Researcher: This site on a bacterial Pleckstrin homology domain-containing protein mixes glutamates and arginines with hydrophobic side chains. A binder has to cover the greasy parts without stranding polar groups away from water. How does a nanobody manage that?

The target sequence is: MTELSPLQWTFISECQIPDDVRDILVSGEEPIAAYKTIRDTAIFTSKRLIVKDAQGLTGKKVETYSLPYKSINMWSTENAGTFDFNSEVELWTRAGHIKIQLKRGIDIRRFDRVIASVLL

The starting nanobody is: QVQLVESGGGVVQPGRSLRLSCAASGFVSRLNTMGWYRQAPGKQRELVASILGLDSEINYADSVKGRFTISRDNSKNTMYLQMNSLKPEDTAVYYCARSDIFYPTGEEDYAYWGQGTQVTVSS

Predicted starting complex, target first:
Amino acid sequence: MTELSPLQWTFISECQIPDDVRDILVSGEEPIAAYKTIRDTAIFTSKRLIVKDAQGLTGKKVETYSLPYKSINMWSTENAGTFDFNSEVELWTRAGHIKIQLKRGIDIRRFDRVIASVLL
Amino acid sequence: QVQLVESGGGVVQPGRSLRLSCAASGFVSRLNTMGWYRQAPGKQRELVASILGLDSEINYADSVKGRFTISRDNSKNTMYLQMNSLKPEDTAVYYCARSDIFYPTGEEDYAYWGQGTQVTVSS
Repeated sequence: MTELSPLQWTFISECQIPDDVRDILVSGEEPIAAYKTIRDTAIFTSKRLIVKDAQGLTGKKVETYSLPYKSINMWSTENAGTFDFNSEVELWTRAGHIKIQLKRGIDIRRFDRVIASVLL
Repeated sequence: QVQLVESGGGVVQPGRSLRLSCAASGFVSRLNTMGWYRQAPGKQRELVASILGLDSEINYADSVKGRFTISRDNSKNTMYLQMNSLKPEDTAVYYCARSDIFYPTGEEDYAYWGQGTQVTVSS
């Protein structure tokens, strides 16, 4: 079997939930929190993480991912070390291993609390 | 279409209690961050208490810690502020607010506001 390539996302800062997010949610789905990505937004909802982020060398393509919380088996957090610029969160999912880089505008402990609040 | 309506304000003597309610209607997430702000005459609006998204954390201004209790009943889409041991310094218009930001840093992060309810504490 061939594994999917690892996904890597970059979250820059928390932001307001986009006005148009309700256009893509299903009945009973509530938006919870949003983060700026390189090109657009990531949204934690009551059911899934929706991520719009640049992929590829030029960053001109924006892909939209829906990651149901039920597919997440485990996550980990790692603070930036003395020589690292970003904190890192890893998700272990049915679709594979996903890495989230958190820019300095995001407190990793607060981010971990958001994940725990939506998953548990 | 989101409407927030405060109630429960009034005039009371120092040391007494009041309970404020904030009822929400319209297309509003019952799971997002909410807060109580107050504004005394001639002062800037200040955060009194907040309850973060998914009931994950509760915060209080230092001036009200131990005296005020925020809570909410998500089944009724209603938030409460129990205000005990009221002081003249608590005299203000009290506003409920809701935020699209899970960790708001100031009042500008709250998208929806009620009209306010007056609380007056005087002897």

Modeller: Every structure and outcome here is predicted, not measured. Numbering runs sequentially along each chain rather than following an antibody scheme. Initially, the binder's CDR3 residues 100 to 103 lie along the target's Glu14 to Ile17 loop and reach its Ile32, Ala33, Arg110 and Val114. CDR1 meets target Glu30 and Ile32, while CDR2 touches Ile32 and the helix carrying Arg113, Ser117 and Val118.

Researcher: Call the best design at any point the parent. What does D100N in CDR3 do?

Modeller: It ranks far better and becomes the parent. Both aspartate and asparagine rest against target Ile17, so the local contacts don't explain the gain. The pose shifts, bringing binder Phe27 and Ser29 onto the target while Leu31 and Leu54 lose contacts. A neutral amide may be easier to bury here than a charge.

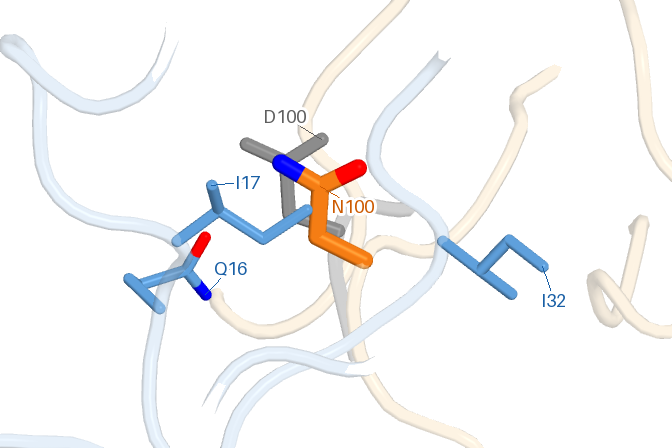
D100N is shown with the old side chain in gray, the new one in orange, and target Gln16, Ile17 and Ile32 in blue. Only one of the repeated predictions is pictured each time, with dashes for its possible hydrogen bonds; a bond that most other predictions lack is treated as absent in the text.

Researcher: What about N32Y, S56G and I101M together, one in each CDR?

Modeller: This variant is predicted to bind more tightly, and all three mutations carry forward. Binder Asn32 hydrogen-bonds to the backbone of target Ile32, whereas Tyr32 bonds to Glu30 and the backbone of Pro31. Met101 keeps isoleucine's contacts with target Glu14 and Cys15 and adds Gln16. Binder position 56 has no lasting contact either way. The pose shifts again, and no single mutation can take the credit.

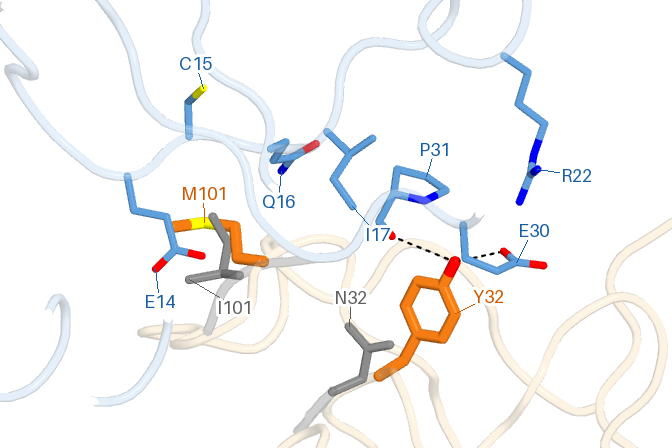
I101M and N32Y appear with target Glu14 to Ile17, Arg22, Glu30 and Pro31.

Researcher: How does Y103R in CDR3 fare?

Modeller: It ranks far worse than the parent. Tyr103 lies against target Arg110 and Val114, and its backbone hydrogen-bonds to Glu14. With arginine, the nanobody cannot be placed reliably, so there are no new contacts to interpret. A positive charge beside Arg110 is a plausible problem, as is losing the ring.

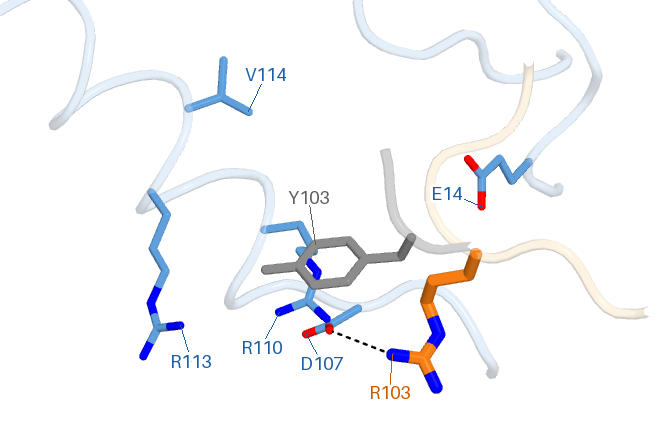
Y103R is shown with target Glu14, Asp107, Arg110, Arg113 and Val114.

Researcher: And Y103W?

Modeller: It is predicted to be harmless but no improvement, so tyrosine stays. Tryptophan keeps the bond to target Glu14 and the packing against Arg110, trades Val114 for Arg113, and adds a hydrogen bond to Arg110's backbone. Some CDR2 contacts disappear. Either large aromatic ring seems able to cover this surface.

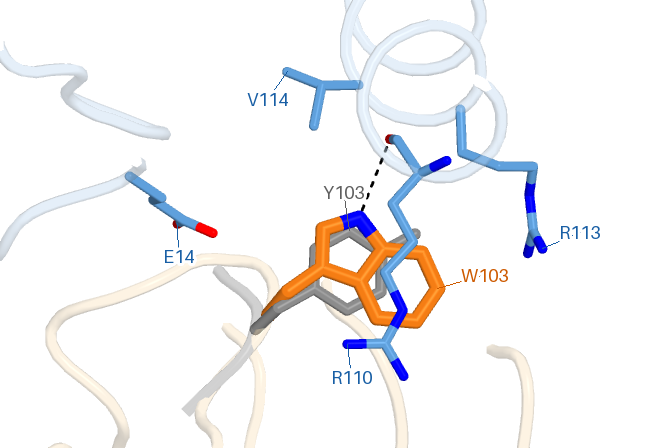
Y103W appears alongside target Glu14, Arg110, Arg113 and Val114.

Researcher: What happens with N100L?

Modeller: The modelled interaction gets much weaker. In the current parent, Asn100 touches target Gln16 and Ile17, and both its backbone and side chain hydrogen-bond to Ile17's backbone. Leucine preserves the packing and the backbone pairing but cannot make the side-chain bond. That suggests the amide matters as a hydrogen-bond donor, which would also fit aspartate's poorer showing.

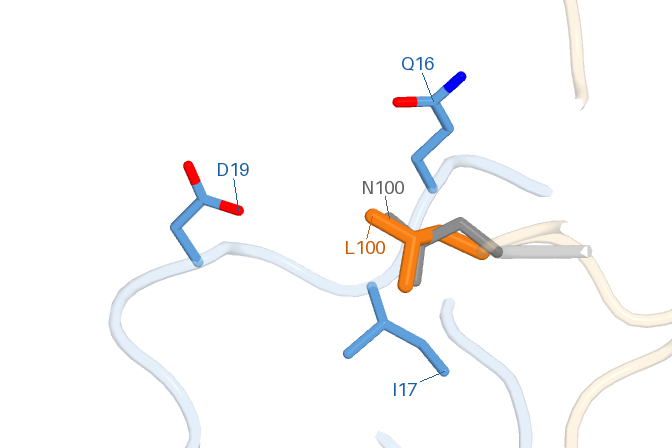
N100L is drawn with target Gln16, Ile17 and Asp19.

Researcher: How does Y103S compare with the parent?

Modeller: The calculation strongly disfavors it. Serine retains the backbone bond to target Glu14 but loses tyrosine's packing against Arg110 and Val114, and neighboring binder Phe102 leaves target Ile32. The backbone bond alone appears insufficient at this position.

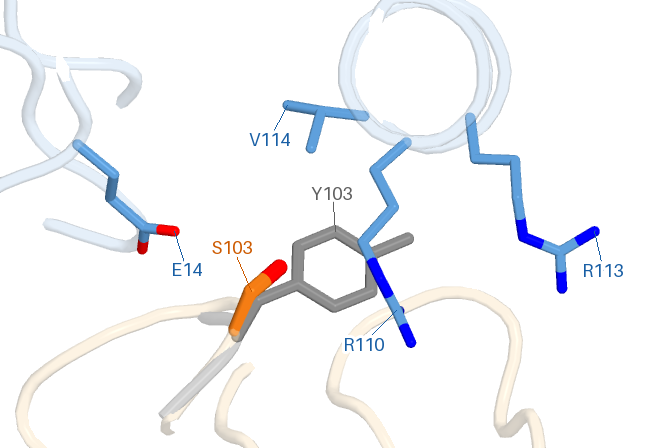
Y103S is shown among target Glu14, Arg110, Arg113 and Val114.

Researcher: What about F102I, next door in CDR3?

Modeller: That variant ranks worse. Phe102 spans target Ile32 and Ala33 on a strand and Val114 on the helix. Isoleucine keeps the latter two and the backbone bond to Glu14, but misses Ile32. Binder Tyr32 also loses its bond to target Glu30. Both side chains are hydrophobic, so the ring's reach and shape probably make the difference.

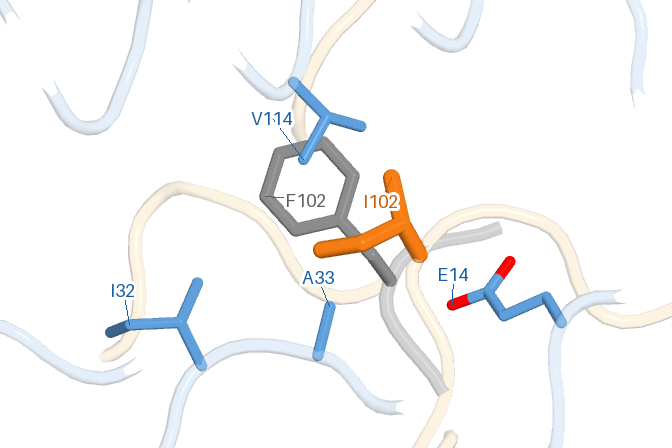
F102I appears with target Glu14, Ile32, Ala33 and Val114.

Researcher: What does Y103V give?

Modeller: It is predicted to bind more weakly. Valine maintains the backbone bond to target Glu14 and still touches Arg110, but not Val114. A new salt bridge from binder Glu57 to Arg110 does not rescue it. A small hydrophobe apparently replaces only part of the ring's surface.

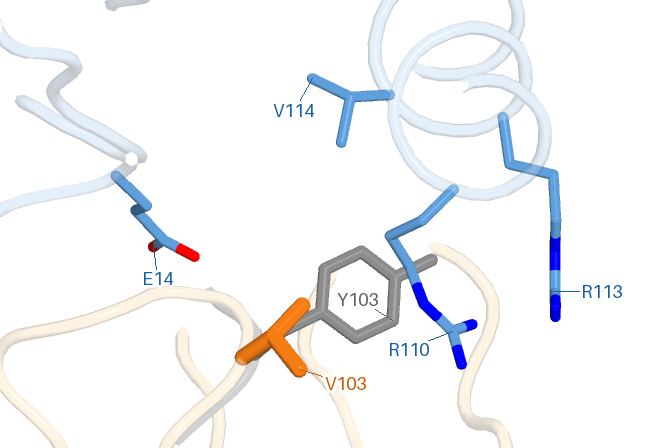
Y103V is drawn beside target Glu14, Arg110, Arg113 and Val114.

Researcher: Turning to CDR2, what is the effect of D55S?

Modeller: It ranks about the same, and the parent keeps aspartate. Asp55 forms a salt bridge with target Arg113, whereas serine only grazes Arg113 and Ser117. That bridge seems to contribute little overall, perhaps because water competes well for both charges.

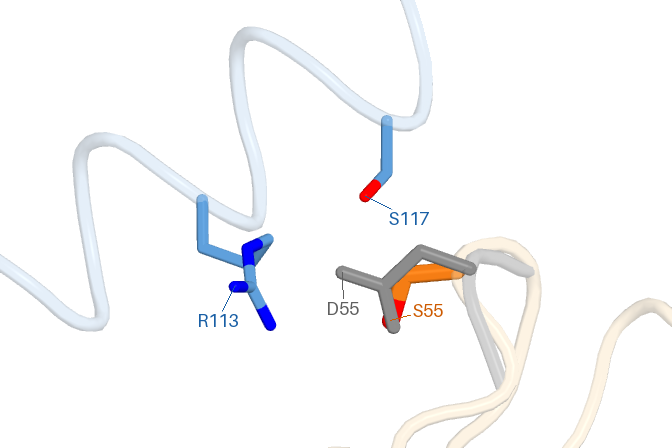
D55S is shown with target Arg113 and Ser117.

Researcher: And L52G in the same loop?

Modeller: This mutation is predicted to be harmful. Leu52 leans on target Arg113, while glycine finds no consistent partner. The pose shifts, separating binder Leu31 and Tyr32 from target Glu30. Since Y103W and D55S lose Leu52's contact without penalty, the cause may instead be a more flexible or less supported CDR2.

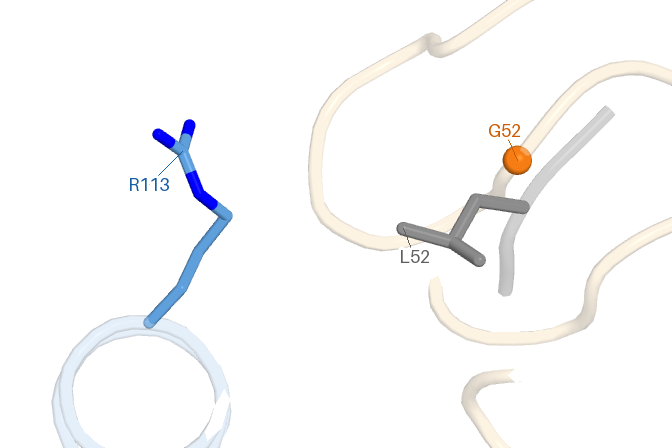
L52G appears with target Arg113.

Researcher: Suppose L54I and E57D in CDR2 are combined with F102I?

Modeller: The combination ranks worse. Binder residue 54 moves from target Ile32, Ser117 and Val118 to Arg113 and Val114. The shorter Asp57 loses glutamate's salt bridge to Arg113. Ile102 holds on to target Glu14 and Val114 but gives up Ile32 and Ala33. F102I is disfavored alone, so the effect of the other two mutations remains unclear.

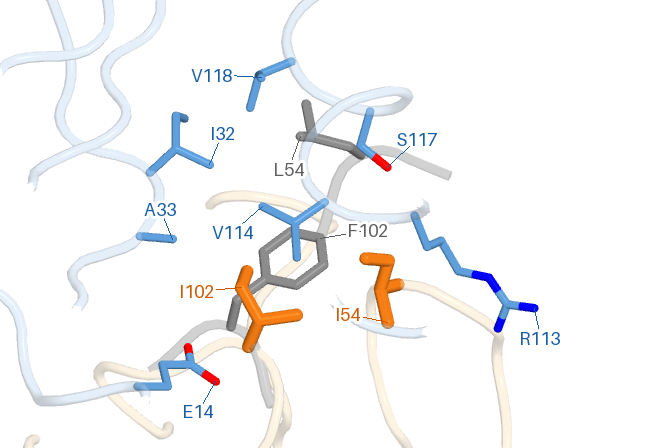
F102I and L54I are drawn with target Glu14, Ile32, Ala33, Arg113, Val114, Ser117 and Val118.

Researcher: Back in CDR3, how does Y103E do?

Modeller: The modelled interaction gets weaker. Glutamate keeps the backbone bond and forms a salt bridge with target Arg110, but it loses Val114 and brings a negative charge close to target Glu14. The new ion pair probably cannot repay both that repulsion and the missing ring.

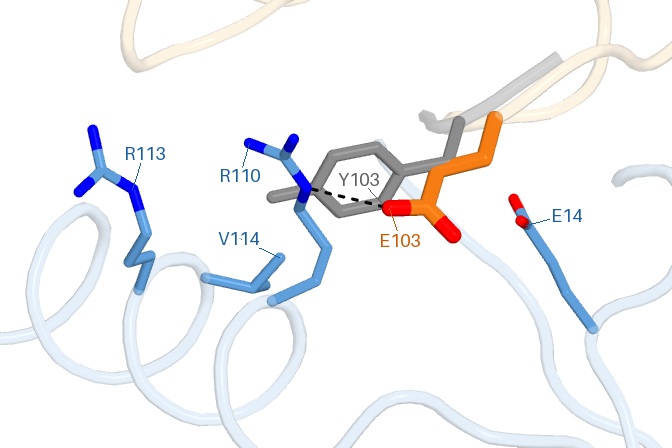
Y103E is shown near target Glu14, Arg110, Arg113 and Val114.

Researcher: What about Y32R in CDR1 with N100D and Y103L in CDR3?

Modeller: Together they are predicted to be very harmful. No dependable binding arrangement emerges to compare with the parent's hydrogen bonds to target Glu30, Pro31 and Ile17. Restoring Asp100 and removing the ring at binder position 103 are both suspects, but the three effects cannot be separated.

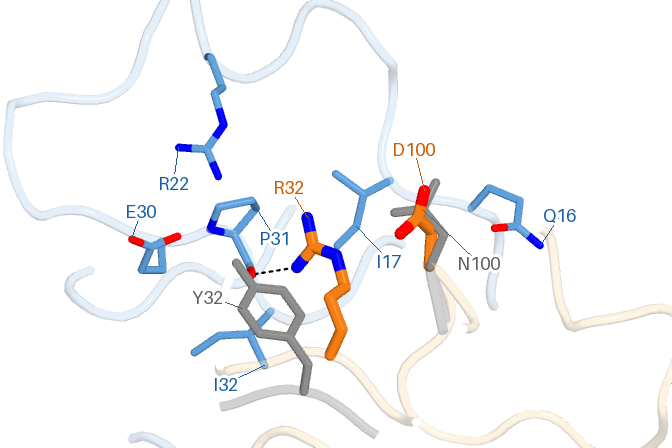
N100D and Y32R appear with target Gln16, Ile17, Arg22, Glu30, Pro31 and Ile32.

Researcher: And Y32G, N100Y and F102Y, in those same loops?

Modeller: This variant ranks far worse, and its placement is also uncertain. It removes the binder side chains that hydrogen-bond to target Glu30, Pro31 and Ile17, and adds a hydroxyl to a ring that has hydrophobic neighbors in the parent. Any of these could contribute.

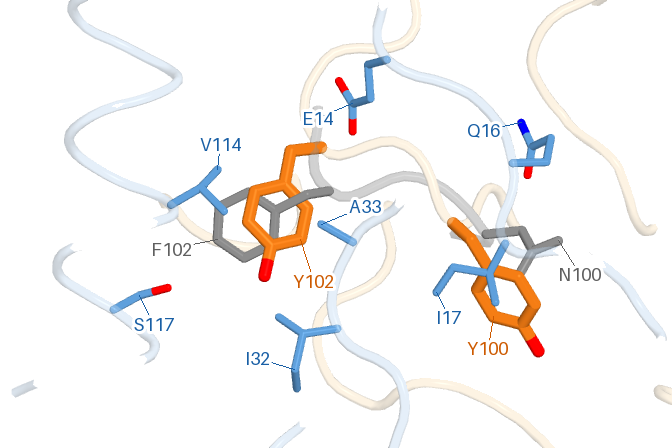
F102Y and N100Y are shown with target Glu14, Gln16, Ile17, Ile32, Ala33, Val114 and Ser117.

Researcher: What does V28T in CDR1 do?

Modeller: It is favored by the calculation and joins the parent. Val28 has no persistent target contact, whereas Thr28 hydrogen-bonds to target Glu30 through both backbone and side chain. Threonine resembles valine in shape, so its hydroxyl likely supplies the advantage. Binder Leu31 also gains target Ile32, while several CDR2 contacts with Arg113 disappear, including Asp55's salt bridge.

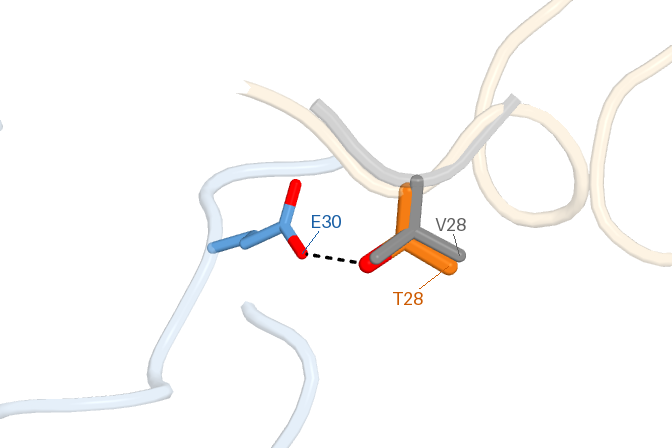
V28T is drawn with target Glu30.

Researcher: Which design comes out best overall?

Modeller: The one carrying V28T, N32Y, S56G, D100N and I101M. It ranks far better than the start, and its interface is predicted with confidence.

Its sequence is: QVQLVESGGGVVQPGRSLRLSCAASGFTSRLYTMGWYRQAPGKQRELVASILGLDGEINYADSVKGRFTISRDNSKNTMYLQMNSLKPEDTAVYYCARSNMFYPTGEEDYAYWGQGTQVTVSS

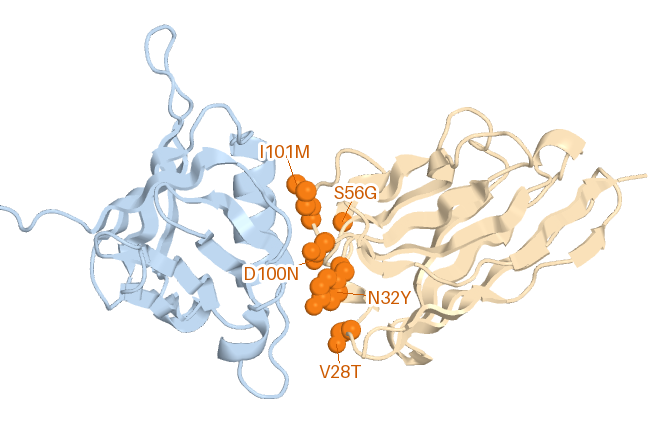
The whole final complex shows the target in pale blue and the binder in pale orange, with side chains that differ from the start as orange spheres.

Researcher: So what does this target want from a binder?

Modeller: The predictions favor a CDR3 that hydrogen-bonds along the target's Glu14 to Ile17 loop. That means asparagine at binder position 100 for Ile17's backbone, phenylalanine at 102 between strand and helix, and tyrosine or tryptophan at 103 against Arg110. In CDR1, they favor a hydroxyl donor at 28 facing target Glu30. Binder Tyr32 and Met101 fit well, though their individual contributions are unknown. In CDR2, leucine is preferred to glycine at 52, and Leu54 covers target Ile32 and Val118, while Asp55's salt bridge looks dispensable.

The predictions argue against aspartate or leucine at binder position 100, isoleucine at 102, and small or charged side chains at 103. Despite the site's charges, they favor aromatic packing and well-placed neutral hydrogen-bond donors.